Researcher: The target is a haloacid dehalogenase-like hydrolase from Rubrobacteraceae: MNVFFDIQGTLVCGGRARPHVREVFETLTREGHRVYLWSSGGRAYANSAAALLGVEDLVLECFSKSSYLPVSVDFVVDDYPDLVAMHGGHTVPFFDGDPEDDGLLAALDAVRKAAANGYSPDG

The starting design is a nanobody: EVQLVESGGGLVQPGGSLTLSCAASGFTVSDAMMAWYRQAPGKKRELVAYIVIDGGTSYMKSVKGRFTISRDNAKNSVYLQMNSLRAEDTAVYYCAARFFGSPEDYWGQGTLVTVSS

In silico complex, binder last:
Amino acid sequence: MNVFFDIQGTLVCGGRARPHVREVFETLTREGHRVYLWSSGGRAYANSAAALLGVEDLVLECFSKSSYLPVSVDFVVDDYPDLVAMHGGHTVPFFDGDPEDDGLLAALDAVRKAAANGYSPDG
Amino acid sequence: EVQLVESGGGLVQPGGSLTLSCAASGFTVSDAMMAWYRQAPGKKRELVAYIVIDGGTSYMKSVKGRFTISRDNAKNSVYLQMNSLRAEDTAVYYCAARFFGSPEDYWGQGTLVTVSS
């Protein structure tokens, strides 16, 4: 699946990274998913965040939040529940900087469940 | 003080068109994610369309191709052009703003759109 991550409130709080960003992105990539970032702050902000998080090697492309992207938005990880309801995916709690936060591990489990129950020509 | 004021609602026949306007004050509309929500009687409020800071737009599936969100920075306003209106589009429409990095939304008071023969 093409998995899209929001940044502010999802992956970062201020300048602090949410725990497990790189681990989750590595795991998703290893399991055959494609990882993208997108932001209401635009493509340039999303590119800068990928560099700051040290995950540029794992993120295929950064986008602005839009319906008119060159790739399908299959699964969204975001702290904004209404946006997740619009696109499909998993809502994480807003990241408040807690160094013991495990919200991204829950998002990984949600992607795995969707993949197990998602696209299958044999049912 | 952040304020959002919707206008342009009314009664329209199926297949008709309306333009909703949202005049913002207390902030610049290009500094926020701006959205239109709607709430029909007895239903949950739902996100209809949004425009993000760099101008990217997105729509709920049932309105894509019929509705267009736009922003006019000179008038500090956001619009929802609604074409090919259907009875199921009848709702109170709300303008909302969400600032980058904030979990909180700001809301207008709403404008009623009624699509009826």
């Amino acid at each position: 699946m093409n998995v899209f991550f929001d940044i502010q409130g999802t992956l970062v709080c201020g300048g602090r990274a949410r725990p497990h960003v790189r681990e989750v992105f590595e795991t998703l990539t290893r399991e055959g998913h494609r990882v993208y970032l997108w932001s209401s702050g635009g493509r340039a902000y999303a590119n800068s965040a990928a560099a700051l998080l040290g995950v540029e090697d794992l993120v295929l492309e950064c986008f602005s939040k839009s319906s008119y992207l060159p790739v399908s938005v299959d699964f969204v990880v975001d702290d904004y529940p209404d946006l997740v309801a619009m696109h499909g995916g998993h809502t994480v709690p807003f990241f408040d900087g807690d160094p013991e936060d495990d919200g991204l591990l829950a998002a990984l489990d949600a992607v795995r469940k969707a993949a197990a129950n998602g696209y299958s020509p044999d049912g | 003080e952040v304020q959002l004021v919707e206008s342009g609602g009314g009664l329209v026949q199926p297949g008709g068109s309306l333009t909703l306007s949202c005049a913002a004050s207390g902030f610049t509309v290009s500094d926020a994610m701006m959205a239109w929500y709607r709430q029909a009687p007895g239903k949950k409020r739902e996100l209809v369309a949004y425009i993000v800071i760099d101008g990217g737009t997105s729509y709920m599936k049932s309105v894509k191709g019929r509705f267009t969100i736009s922003r006019d920075n000179a008038k500090n306003s956001v619009y929802l052009q609604m074409n090919s209106l259907r009875a199921e589009d009848t709702a109170v429409y709300y303008c909302a703003a969400r600032f980058f990095g904030s979990p909180e939304d700001y809301w207008g008071q709403g404008t009623l759109v009624t699509v009826s023969s």

How does it sit?

Modeller: Every structure and binding outcome here is a computed prediction, not a measurement. Numbering runs sequentially along each chain, without an antibody scheme. The binder's CDR2 lies against the target loops carrying S40 and K65 to Y68, making backbone hydrogen bonds. Binder Y37, L47 and Y50 cover a helical patch formed by target D82, L83, M86 and H87. In CDR3, R98 forms a salt bridge with target D79, and F100 rests against target Q8, G41 and Y45.

Researcher: What does S58H do in CDR2?

Modeller: The modelled interface deteriorates sharply. Binder S58 sits against target S66 and hydrogen-bonds to S67, whereas the histidine variant has no reliable placement on the target. The ring may be too large for a position so close to that loop.

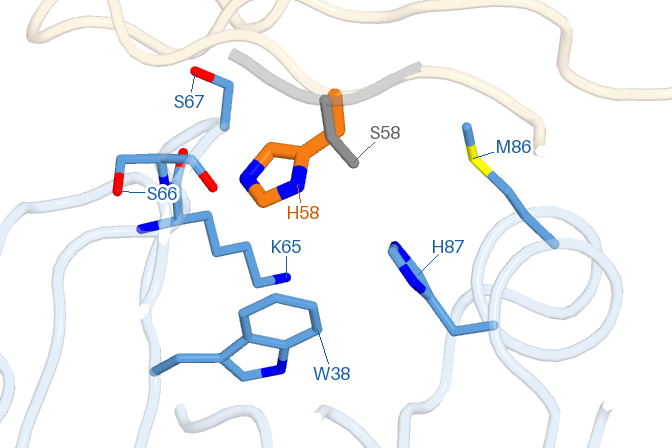
S58H near target S66 and S67, with the old side chain in gray, the new one in orange and target residues in blue. Dashes in these pictures mark polar contacts in a single prediction; the discussion ignores those that don't recur across predictions.

Researcher: What about Y59F in CDR2 with S102R in CDR3?

Modeller: The pair is predicted to be neutral, so the parent sequence, meaning the best design so far, stays. Like the tyrosine, binder F59 lies against target Y68 and hydrogen-bonds through its backbone to S67. Binder S58 gains a bond to the S67 backbone, while position 102 makes no lasting contact as serine or arginine.

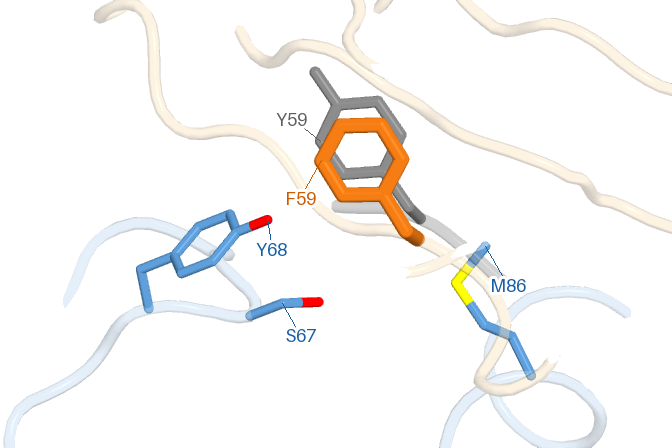
Y59F beside target S67, Y68 and M86.

Researcher: And D54I in CDR2 together with R98Y?

Modeller: Predicted affinity falls steeply. Binder D54 normally touches target G42 and hydrogen-bonds to S64, while binder R98 pairs with target D79 and leans on Y80. The variant has no dependable pose. Losing either polar interaction could matter, but this step cannot separate them.

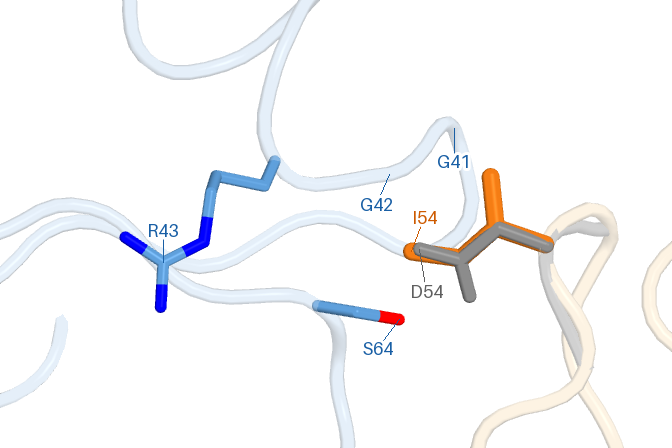
D54I laid onto the parent's pose, near target G42 and S64.

Researcher: How does Y59F do alone?

Modeller: It scores level with the parent sequence and is not kept. The backbone bond to target S67 and the ring contact with Y68 both persist, suggesting that the tyrosine hydroxyl adds little.

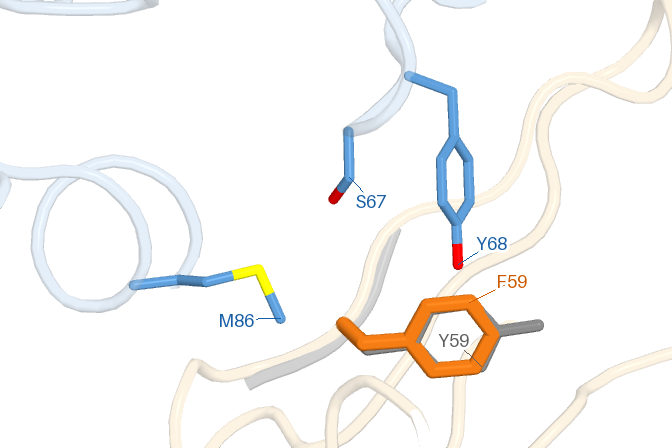
Y59F with target S67 and Y68.

Researcher: What happens with V52N in CDR2?

Modeller: It is predicted to be strongly deleterious. Binder V52 nestles against target S40, and with asparagine the nanobody cannot be placed with confidence. An amide may be costly here if it gives up water without finding a hydrogen-bond partner.

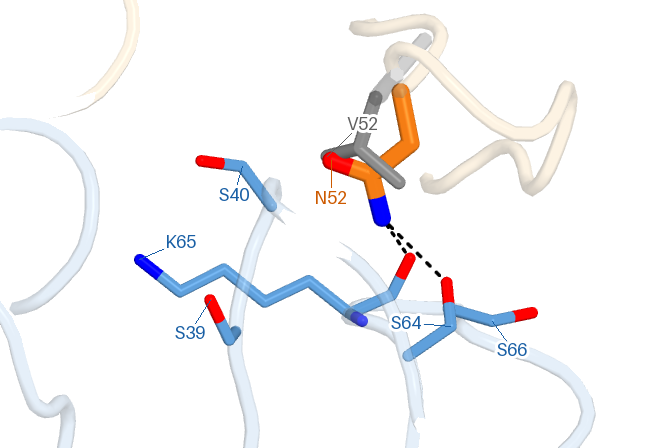
V52N near target S39, S40 and K65.

Researcher: Suppose the binder takes S58I and R98D?

Modeller: That variant scores far below the parent sequence, and no convincing pose emerges. Isoleucine replaces the hydroxyl that bonds to target S67 with branched bulk, and aspartate puts a negative charge where arginine pairs with target D79. Crowding and repulsion are both plausible causes.

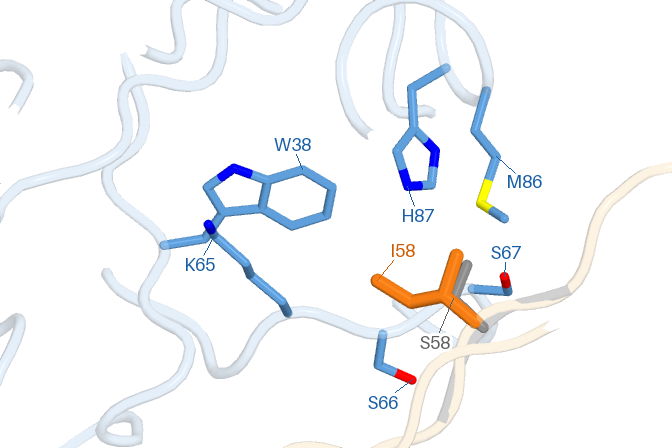
S58I overlaid on the parent's pose, beside target S66, S67 and M86.

Researcher: What does I53Q change in CDR2?

Modeller: Predicted affinity holds about steady, and the parent sequence stays. Binder I53 makes a backbone-to-backbone hydrogen bond with target S40, whereas Q53 simply rests against it. Binder M33, in CDR1, also loses contact with S40, and binder Y59 loses its bond to target S67. The contacts do not explain why these losses cost so little.

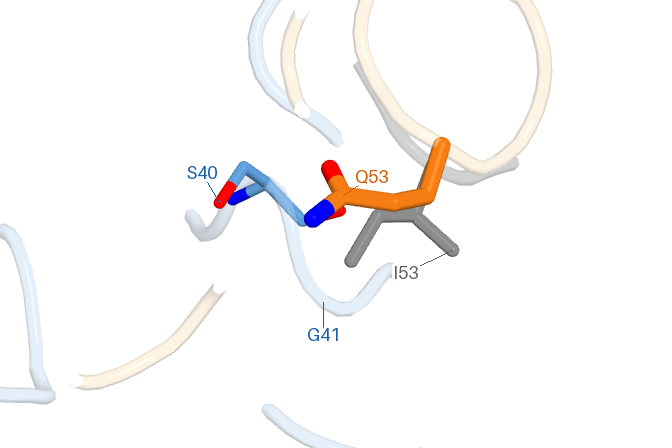
I53Q next to target S40 and G41.

Researcher: And S58R with S102D?

Modeller: The modelled interface deteriorates severely, leaving no trustworthy pose. Binder S102 has no stable contact to lose, whereas S58 lies directly on target S66 and S67. The long arginine is therefore the likelier cause, in keeping with the histidine result, though it is not isolated.

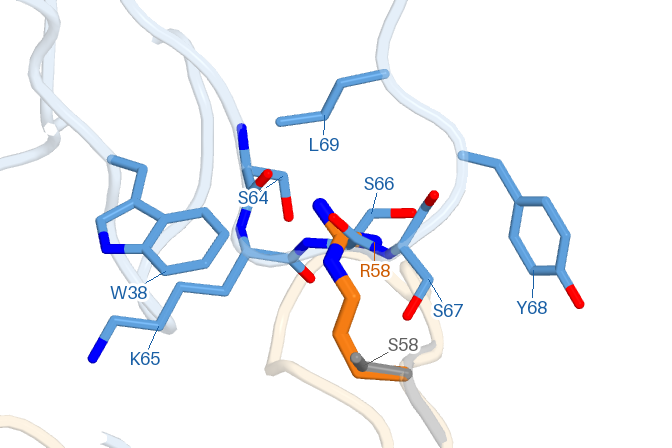
S58R superimposed on the parent's pose, near target S66, S67 and Y68.

Researcher: How do R98S and F100W fare in CDR3?

Modeller: Together they bring a large fall in predicted affinity, and the binder's placement becomes uncertain. Serine cannot reproduce the salt bridge to target D79, and tryptophan may not fit where phenylalanine meets target Q8, G41 and Y45. Either substitution could be responsible.

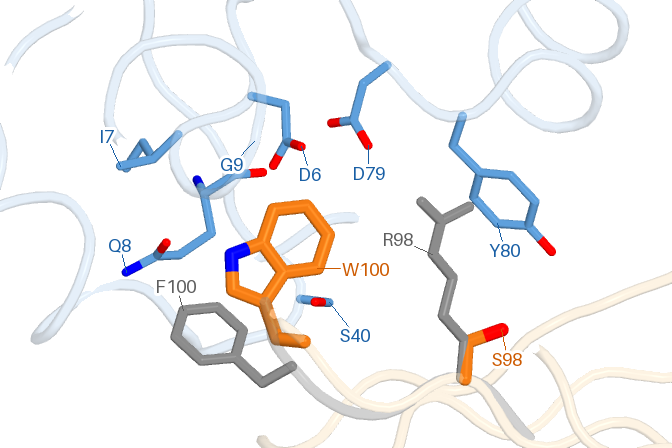
F100W and R98S laid onto the parent's pose, near target Q8, D79 and Y80.

Researcher: What about D54N?

Modeller: It scores below the parent sequence. Binder N54 still hydrogen-bonds to target S64 but loses the contact with G42, while binder S58 gains a bond to the backbone of target S67. Since asparagine and aspartate are similar in shape, the charged carboxylate may be the better partner for this site.

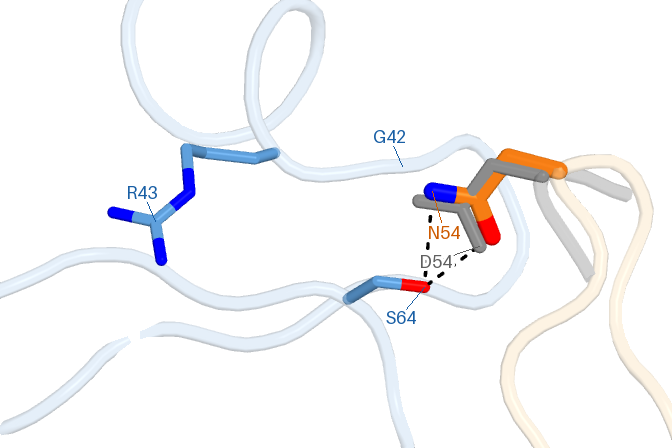
D54N beside target G42, R43 and S64.

Researcher: What does G56S do in CDR2?

Modeller: The modelled interface improves, and this variant becomes the parent sequence. Both glycine and serine only graze target S64, K65 and S66, so the contacts offer no explanation. Serine might steady the binder's loop by restricting its backbone.

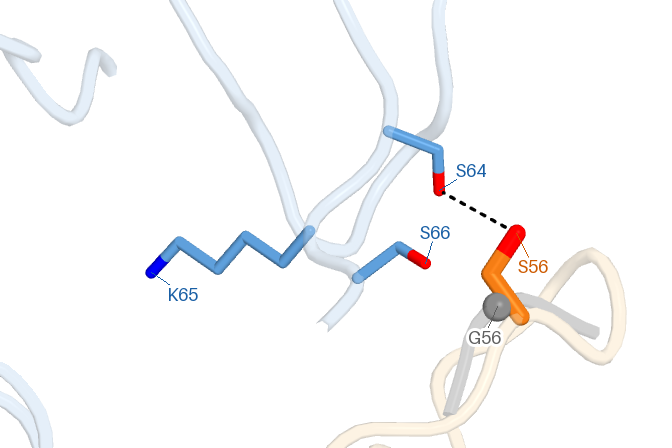
G56S alongside target S64, K65 and S66.

Researcher: On that parent, what about S58A with D105R in CDR3?

Modeller: Predicted affinity rises, and both substitutions are carried forward. Binder D105 sits near the like charge of target D82, whereas R105 forms a salt bridge with it and lies against target Y80. Binder A58 gives up the hydrogen bond to target S67 but still fits against S66 and S67. Turning repulsion into attraction is a likely source of the gain, although neither substitution appears alone.

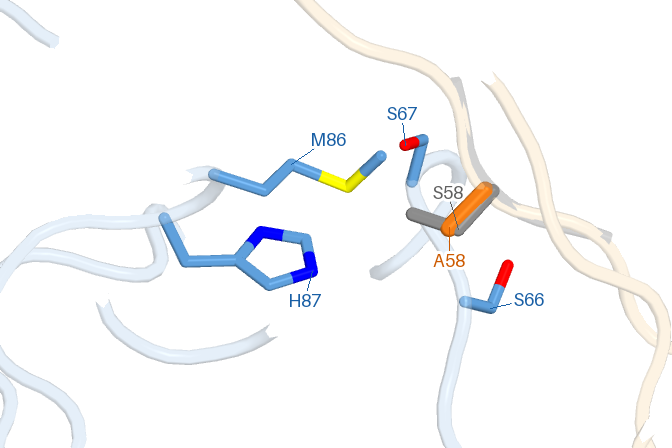
S58A near target S66, S67, M86 and H87.

Researcher: How does R98Y fare as a single substitution?

Modeller: It is predicted to be deleterious, so arginine stays. Binder R98 bridges to target D79 and touches Y80, while Y98 finds no steady partner. Binder M33 also loses contact with Y80, and a new hydrogen bond from binder R105 to Y80 apparently fails to compensate. This supports a role for positive charge opposite D79.

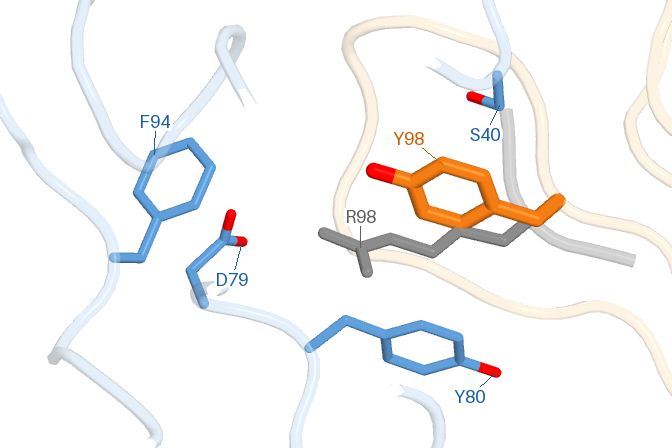
R98Y with target D79, Y80 and F94.

Researcher: What comes of I53L in CDR2 with G101Y in CDR3?

Modeller: The pair scores above the parent sequence and replaces it. Binder L53 preserves the backbone bond to target S40. Binder G101 only brushes target Q8 and F94, whereas Y101 supplies a side chain that settles against Q8. That added packing may explain the gain, but leucine could contribute too.

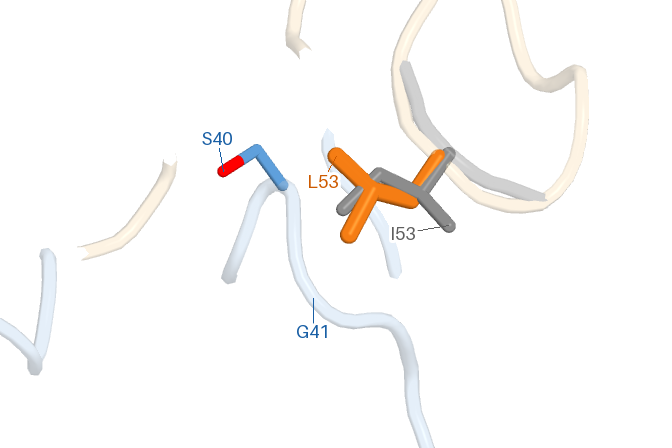
I53L beside target S40 and G41.

Researcher: And Y50H with Y59I, both in CDR2?

Modeller: Predicted affinity falls a long way, and neither is kept. Binder Y50 lies across target K65, L83 and M86 and hydrogen-bonds to H87, but the smaller histidine hardly reaches K65 and L83. Binder I59 retains the backbone bond to target S67 while losing Y68, and binder A58 and K64 stop packing against S67. Both large rings seem useful for covering this surface, though their shares of the loss are unresolved.

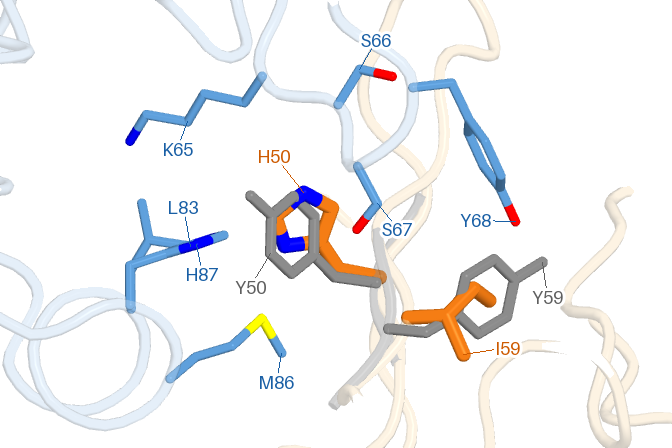
Y50H and Y59I among target K65, Y68, L83, M86 and H87.

Researcher: What do S56D and Y101Q do?

Modeller: The modelled interface deteriorates, so the parent sequence stands. Where binder S56 only skims the target, D56 hydrogen-bonds to S64 and presses against S64 and S66. Binder Q101 still meets target Q8, as the tyrosine does. The contacts alone do not account for the decline, which might reflect partial burial of a charge or loss of the aromatic surface.

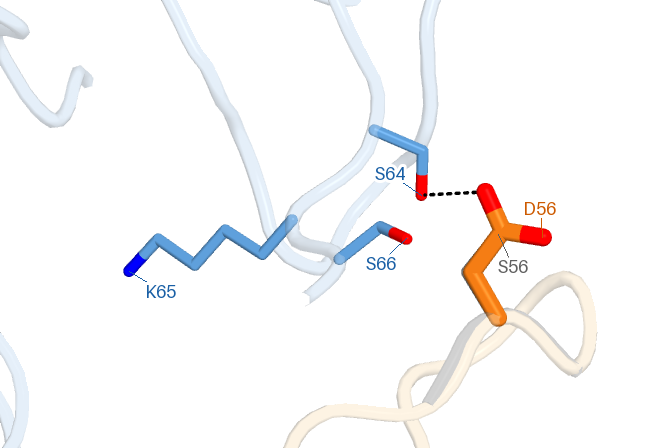
S56D near target S64, K65 and S66.

Researcher: Which design is best overall?

Modeller: The one carrying I53L, G56S, S58A, G101Y and D105R, which scores far above the start and has a confidently predicted interface: EVQLVESGGGLVQPGGSLTLSCAASGFTVSDAMMAWYRQAPGKKRELVAYIVLDGSTAYMKSVKGRFTISRDNAKNSVYLQMNSLRAEDTAVYYCAARFFYSPERYWGQGTLVTVSS

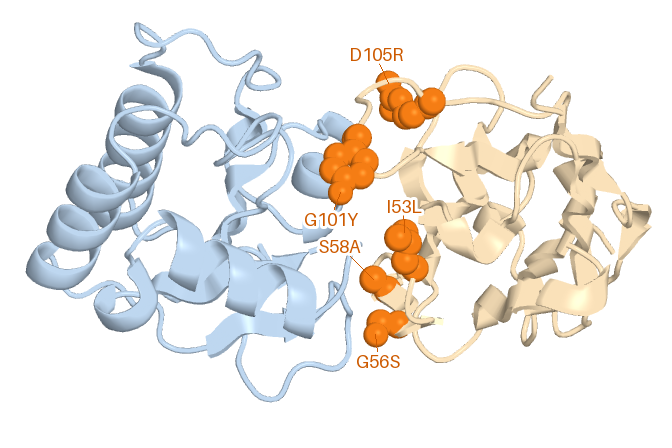
The whole final complex, with the target in pale blue, the binder in pale orange and side chains that differ from the start as orange spheres.

Researcher: What does this target want from a binder?

Modeller: The predictions favor a CDR2 that fits closely against the target loops, with backbone hydrogen bonds from binder positions 53, 57 and 59. They prefer valine at 52, aspartate at 54 facing target S64, serine at 56 and a small residue at 58. Binder position 59 accepts tyrosine or phenylalanine against target Y68, while binder Y50 covers the helical patch alongside Y37 and L47, framework residues that are never varied.

In CDR3, they favor arginines at 98 and 105 opposite target D79 and D82, and aromatic rings at 100 and 101 around target Q8. The evidence for binder positions 50, 100, 101 and 105 comes only from paired substitutions, so those preferences are less certain. The predictions argue against bulk at 58, asparagine at 52 or 54, shrinking the side chains at 50 and 59 together, and negative charge facing the target's acidic patch.